# Nanobody Recognition of a Cognatishimia Acyl Carrier Protein

The target is an acyl carrier protein from Cognatishimia, possibly a single domain of it. Its binding site combines a largely nonpolar helical face with neighbouring loops and acidic side chains. All structures and changes in binding described here come from computational prediction, and none has been measured experimentally.

Target sequence: MTDNTSSVATWPEDLEPEKLDQIIAIIAKEGMVDIESVTPGATLESLSIASVDVVSILMAVEEDLGIYVPIDNELAAAKNLSEFIAKIASQGDGESDAGSPAAI

Starting nanobody, 122 residues: EVQLQASGGGLVQAGGSLRLSCAASGSVRSIIYAAWYRQSPGKERELVAKSFREKTTYADSVKGRFTISNDAAKNTVDLQMNSLKPEDTAVYYCNAFILLDTGIGDPAEAVWGQGTQVTVSS

Folding the sequences together gives this model.
């Protein structure tokens, strides 16, 4: 029986899988948690990742991936790791063409 | 609630030096991370230097000329700027991620200081 009674958070769908895996590994390493516990629905709080470790994660993301992520209060208040990773990835995706505005 | 106050800007001739200082005040337990950015007219804000623990990082255009330093006892982050060039002319902003001293957990806030103008004349 594979009953899942609640929606399961998922990773951002528009993120390259290799980059996603690298960020997940960085979170596990810098947050000092098991990589299996780094799930889309996990939170910085549930993993006991302190504010200092958030900075360590962002520094490692910049060093390893070349993505500079400014620290702001919205990033620190991400609801779960899926949202946290999405915010990080959006900083490195600066070359994407701006899509046409939705027709109104 | 915390604030950052940037100071030390001014007018200096090329080849000169300035020291910028960024002081944190309010419910400050410690500065976790600090950075200096700059913005020239018509350009986007760019990172100049950042500091986290014992790691420092500099933009290539300032390496060897600028030094960021953190004074935990004073809750300040300074940027020593030597061998200044006209291209260093900008408004300089400090930014920090500050651990709050509120007595409830250990929350932190990202804060920006007001800009301080640096003008380097030839």
């Amino acid at each position: 029986m594979t009953d899942n009674t609640s929606s399961v958070a998922t990773w951002p769908e528009d993120l390259e899988p290799e980059k996603l895996d690298q960020i997940i590994a960085i979170i596990a390493k810098e947050g000092m948690v098991d990589i299996e516990s780094v799930t889309p629905g996990a939170t910085l709080e549930s993993l006991s990742i302190a504010s200092v470790d958030v900075v360590s994660i962002l520094m490692a993301v910049e060093e390893d991936l070349g993505i500079y992520v400014p620290i702001d209060n919205e990033l620190a208040a991400a609801k779960n790791l899926s949202e946290f990773i999405a915010k990080i990835a959006s900083q490195g995706d600066g070359e994407s063409d701006a899509g046409s505005p939705a027709a109104i | 609630e915390v604030q950052l106050q940037a100071s030390g800007g001014g007018l200096v001739q090329a080849g000169g030096s300035l020291r910028l200082s960024c002081a944190a005040s309010g419910s400050v337990r410690s500065i976790i991370y600090a950075a200096w950015y700059r913005q020239s007219p018509g350009k986007e804000r760019e990172l100049v230097a950042k500091s986290f623990r014992e790691k420092t990082t500099y933009a290539d255009s300032v390496k060897g000329r600028f030094t960021i330093s953190n004074d935990a006892a004073k809750n300040t982050v300074d940027l020593q700027m030597n061998s200044l060039k006209p291209e260093d002319t900008a408004v300089y902003y400090c930014n920090a991620f500050i651990l709050l001293d509120t007595g409830i957990g250990d929350p932190a806030e990202a804060v920006w200081g007001q800009g301080t103008q640096v003008t380097v004349s030839s």

Residues are numbered sequentially along each chain, without an antibody numbering scheme, and belong to the nanobody unless assigned to the target. In the starting model, I32, Y33, F52 and F97 cover a target patch that includes V52, V55, M59 and I71. K50 and K55 form salt bridges with target E62 and E63, respectively, while Y33 and framework Y37 hydrogen-bond to target Y68. Each candidate is built from and compared with the running best, initially this design.

## 1. Positions 33, 97 and 110

Y33->G + F97->N + A110->R gives a predicted loss and is discarded. Y33 in CDR1 and F97 in CDR3 originally pack against target V55 and I71, while A110 in CDR3 makes a backbone hydrogen bond to target N73. The candidate has no reliable pose, perhaps because glycine and asparagine leave the nonpolar patch uncovered.

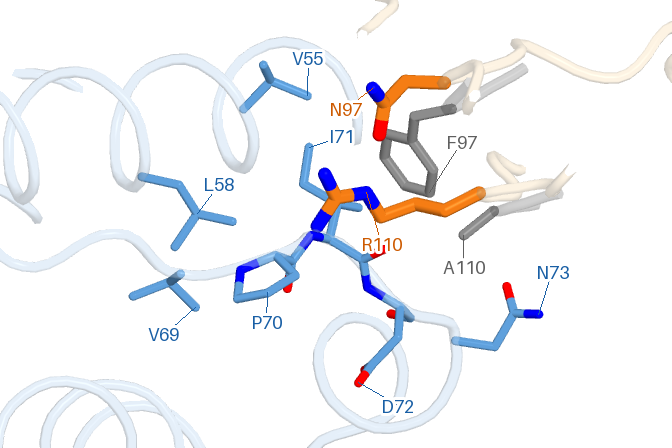
A110->R and F97->N laid onto the earlier pose near target V55, I71, D72 and N73, with old side chains gray, new ones orange and target residues blue. Dashes in these pictures mark polar contacts in a single prediction; the description keeps to bonds found in a majority of the models.

## 2. Positions 33, 52 and 110

Y33->S + F52->M + A110->G produces a large predicted loss and is dropped. F52 in CDR2 had rested on target V52, V55, S56 and M59, sharing part of that surface with Y33. No dependable arrangement emerges. A small serine and a flexible methionine may be inadequate substitutes for the rings.

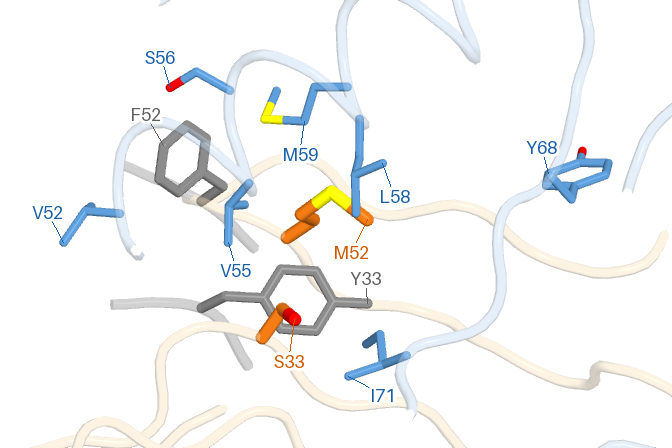
F52->M and Y33->S beside target V52, V55, M59 and Y68.

## 3. Positions 53 and 97

R53->K + F97->Y yields a better predicted binder, which becomes the running best. Y97 retains packing on target S51, V55 and I71 but loses A76. In CDR2, K53 grazes target V52 and S56 as arginine did, though it no longer reaches D53. Aromatic character and positive charge are both conserved, and the contacts do not explain the gain.

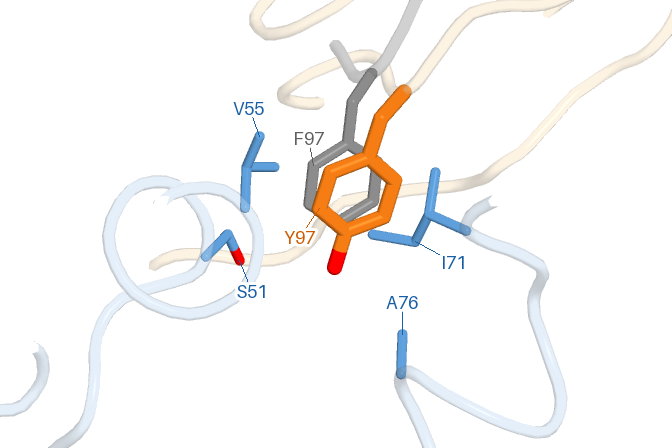
F97->Y among target S51, V55, I71 and A76.

## 4. Positions 52 and 97

F52->Y + Y97->L is predicted to destabilize the complex severely and is set aside. Both original rings lie against target V55, and without them the pose is uncertain. The hydroxyl added at 52 may crowd the helix, or leucine may cover too little of target V55 and I71.

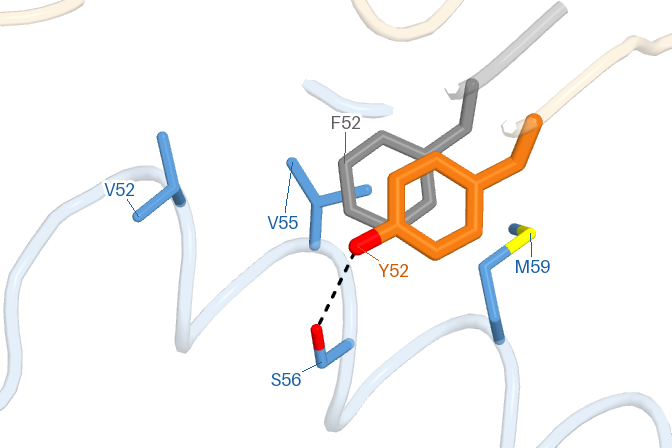
F52->Y against target V52, V55, S56 and M59.

## 5. Positions 52, 95 and 110

F52->A + N95->L + A110->T makes a much poorer predicted binder and is not kept. The model cannot place it with confidence. N95 in CDR3 had only brushed target I71, and A110 had met target D72 and N73. Removing the broad helix contact of F52 is a plausible cause, although it is not isolated.

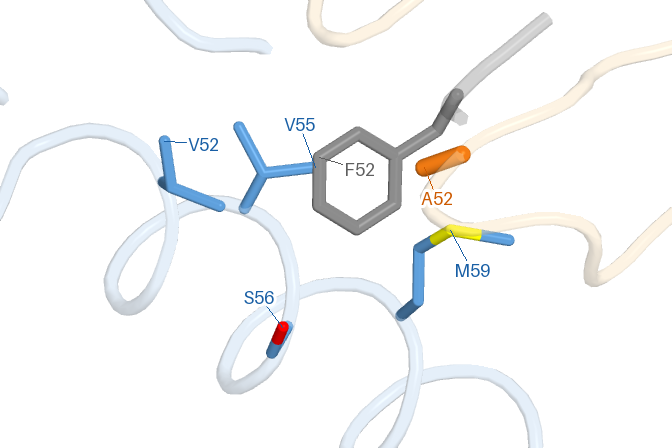
F52->A facing target V52, V55, S56 and M59.

## 6. Positions 33 and 52

With Y33->T + F52->Y, the predicted loss is large, and the running best stands. The original residues jointly cover target V55 and M59, whereas the candidate has no well-defined pose. Threonine shortens one side chain and tyrosine makes the other more polar, so either could disturb this hydrophobic packing.

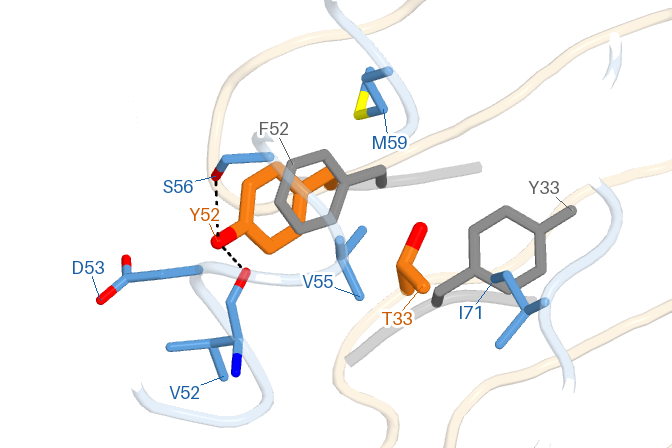
F52->Y and Y33->T near target V52, V55, M59 and I71.

## 7. Positions 50, 106 and 110

K50->E + D106->Y + A110->S is a poorer predicted binder and is rejected. In CDR2, E50 still packs on target M59, but leaves Y68 and replaces the salt bridge to target E62 with a likely repulsion. In CDR3, D106 had packed on target A50 and hydrogen-bonded to S51, while Y106 makes no stable contact. I32 also loses target V55. A new hydrogen bond from S110 to the backbone of target I71 apparently cannot compensate.

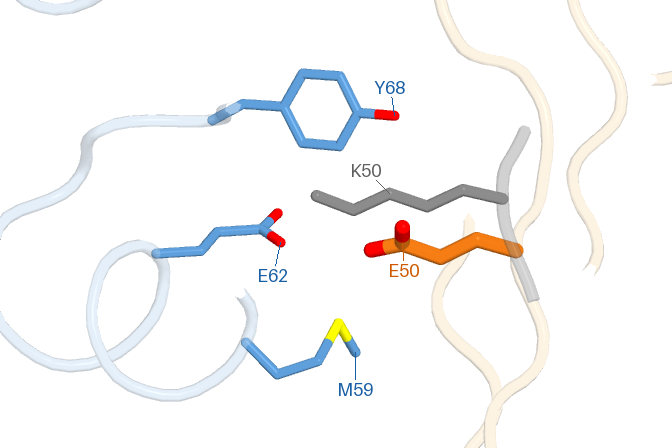
K50->E beside target M59, E62 and Y68.

## 8. Positions 33, 52 and 108

A large predicted loss follows Y33->L + F52->V + A108->F, which is discarded. No credible pose remains. Leucine and valine are hydrophobic, but may lack the breadth with which the rings covered target V55 and M59. Added bulk at CDR3 position 108, previously just touching target S51, could also interfere.

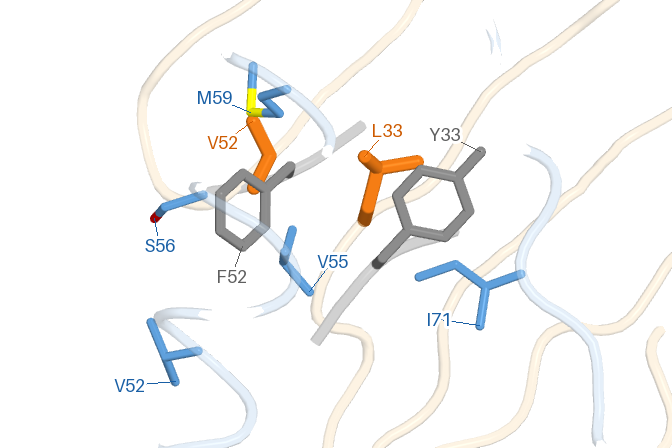
F52->V and Y33->L near target V52, V55, M59 and I71.

## 9. Positions 52, 95 and 106

F52->L + N95->D + D106->N is predicted to destabilize the complex greatly and goes no further. Its placement is unresolved. The mutations remove a ring from the target helix, put a charge near nonpolar target I71 and neutralize the aspartate bonded to target S51. Any of these could contribute.

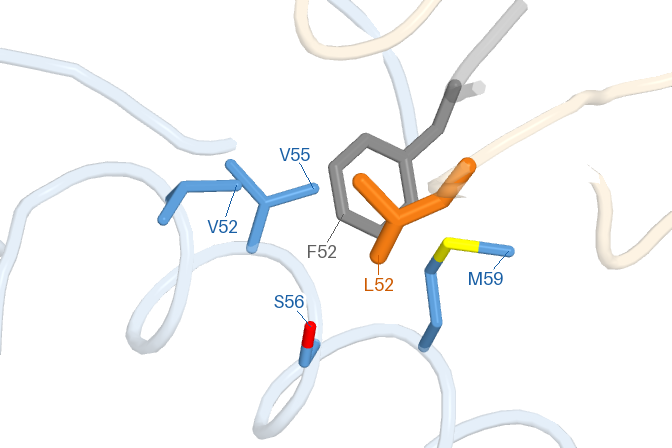
F52->L over target V52, V55, S56 and M59.

## 10. Positions 33 and 97

Y33->I + Y97->I gives a far poorer predicted binder and is abandoned. Both tyrosines had packed on target V55 and I71, and the isoleucines support no trustworthy pose. Hydrophobicity alone therefore appears insufficient for this pair of positions.

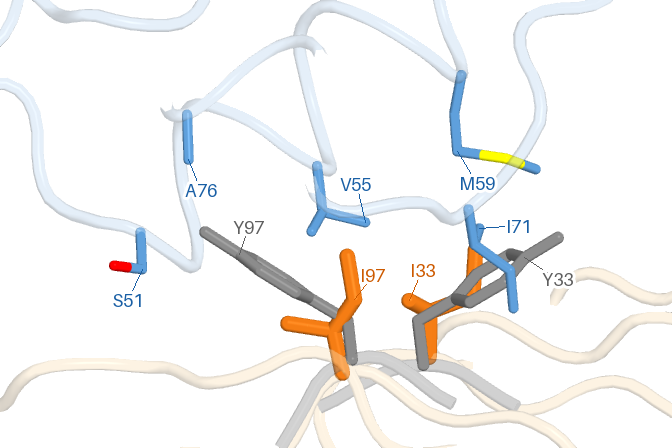
Y33->I and Y97->I around target S51, V55, M59 and I71.

## 11. Positions 32, 105 and 106

I32->L + G105->S + D106->E brings a predicted loss, leaving the running best unchanged. In CDR1, L32 keeps target S51 and V52 but loses V55. E106 merely skims target S51, without the hydrogen bonds of aspartate, and CDR3 position 105 has no lasting contact before or after. Side-chain geometry seems to matter even when polarity and charge are preserved.

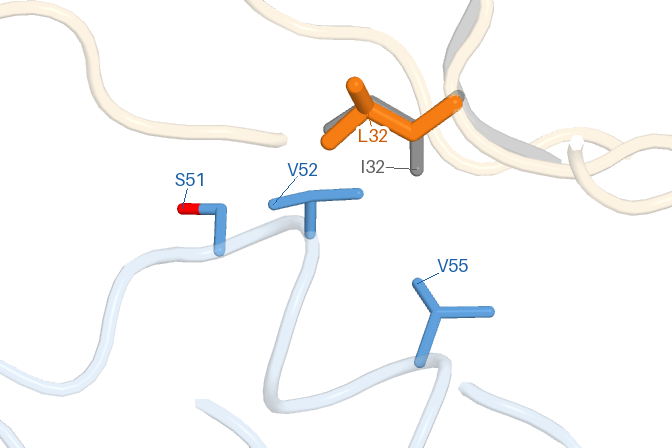
I32->L alongside target S51, V52 and V55.

## 12. Positions 32, 97 and 105

I32->L + Y97->F + G105->P is predicted to destabilize the complex and is not retained. F97 regains target A76, but L32 now packs only on target S51, giving up V52 and V55. P105 makes no steady contact, though it may constrain the loop. The repeated retreat of leucine from target V55 suggests that isoleucine's branching fits better.

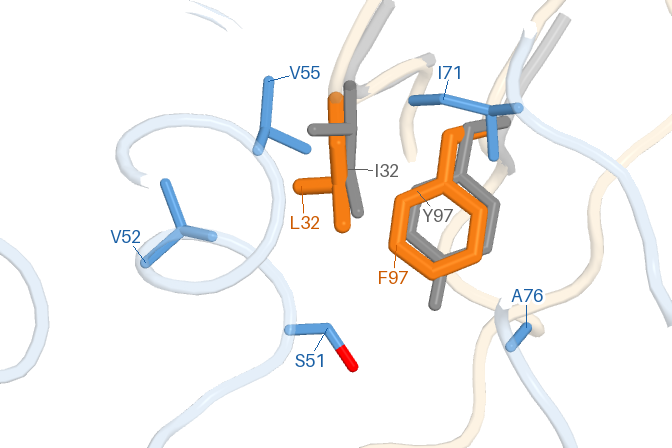
Y97->F and I32->L with target S51, V52, V55, I71 and A76.

## 13. Positions 33 and 97

The combination Y33->I + Y97->W is a poorer predicted binder and is dropped. I33 holds target V55 and I71 but loses M59. W97 keeps the same pair and adds target V54 and A76, while both it and I32 lose target S51. This candidate differs from candidate 10 only at 97, yet retains a pose with a smaller predicted loss, which suggests that a ring there helps seat the nanobody.

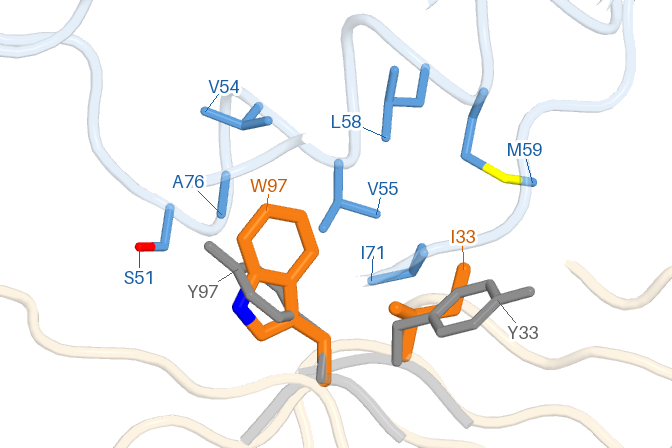
Y97->W and Y33->I among target V54, V55, M59, I71 and A76.

## 14. Positions 52 and 53

F52->Y + K53->R incurs a large predicted loss and is rejected. The model finds no secure pose. Position 53 only grazes the target, and arginine is accommodated there in the starting design, so suspicion falls on Y52. Its hydroxyl may not fit where phenylalanine lay closely against target V52, V55, S56 and M59.

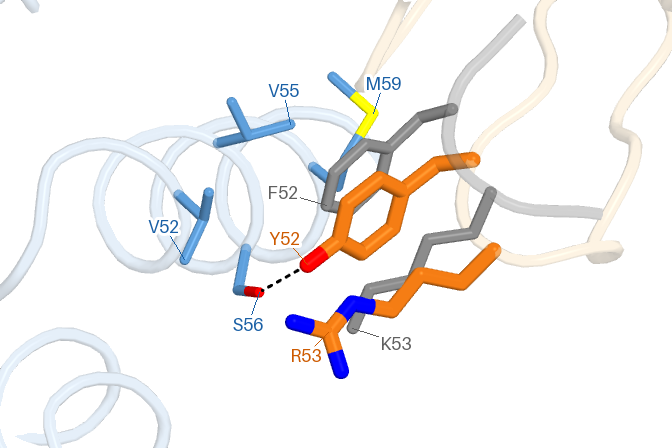
F52->Y and K53->R next to target V52, V55, S56 and M59.

## 15. Positions 52 and 97

F52->H + Y97->F is a much poorer predicted binder and is not carried forward. Its pose is likewise indeterminate. F97 packs on the target in both the starting design and candidate 12, making H52 the likelier cause. A smaller, polar ring probably suits the target's valines and methionine poorly.

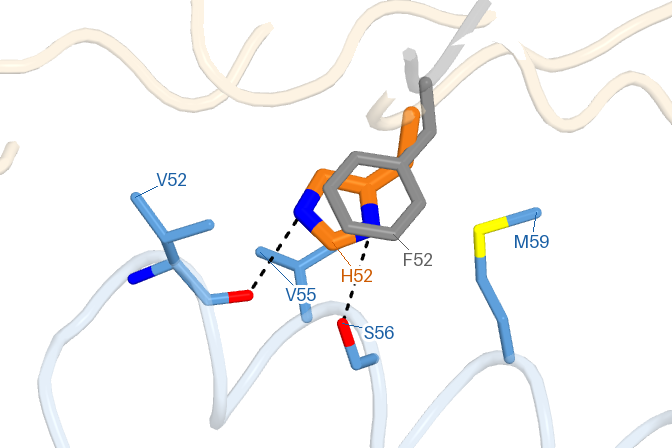
F52->H opposite target V52, V55, S56 and M59.

## 16. Positions 56, 104 and 107

T56->R + I104->E + P107->T gives a predicted gain and becomes the running best. Position 56 in CDR2 and position 104 in CDR3 have no persistent target contact before or after. T107 in CDR3 brushes target S51 as proline did, and the D106 backbone loses its hydrogen bond to that serine. These contacts do not account for the gain, and an effect on loop conformation is only conjecture.

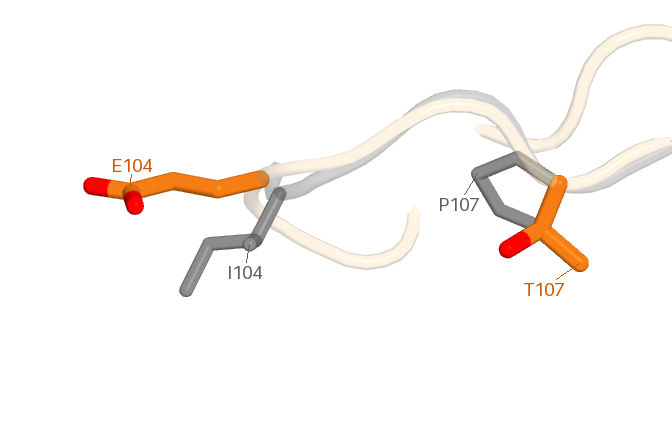
P107->T and I104->E, with no target residue close enough to be drawn.

## The resulting design and the target's preferences

Candidate 16 is the best design overall, carrying R53->K + T56->R + F97->Y + I104->E + P107->T. It is a far better predicted binder than the starting nanobody, although confidence in its modelled interface is moderate.

Final sequence: EVQLQASGGGLVQAGGSLRLSCAASGSVRSIIYAAWYRQSPGKERELVAKSFKEKRTYADSVKGRFTISNDAAKNTVDLQMNSLKPEDTAVYYCNAYILLDTGEGDTAEAVWGQGTQVTVSS

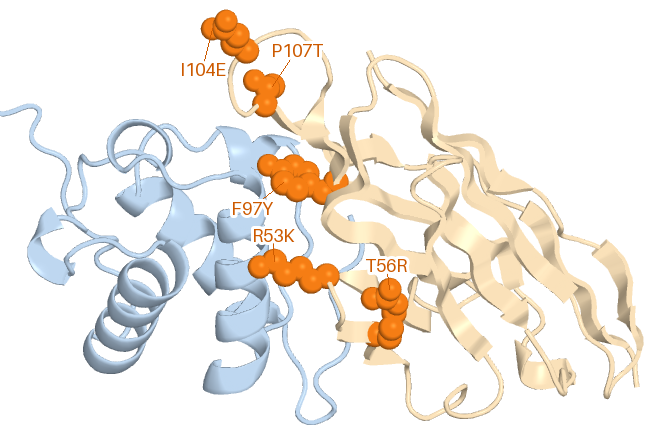
The final complex, with the target pale blue, the nanobody pale orange and side chains that differ from the start as orange spheres.

The predictions favor a hydrophobic, largely aromatic cluster around target V55, M59 and I71. This means phenylalanine at 52, tyrosine at 33, isoleucine at 32 and a ring at 97, where the best designs carry tyrosine. Around the cluster, they favor keeping K50 and K55 opposite target E62 and E63, the short D106 side chain at target S51, and the A110 backbone against target N73. Framework Y37 and L47 pack on target Y68, though these, like K55, are never varied.

Every candidate that replaces F52 suffers a large predicted loss, even with tyrosine. The predictions also argue against smaller residues at 33, nonaromatic residues at 97, leucine at 32, an acid facing target E62 and longer side chains at 106. Because the mutations come in groups, these preferences remain inferences. Both predicted gains preserve the aromatic cluster and include changes at or beyond the edge of the interface.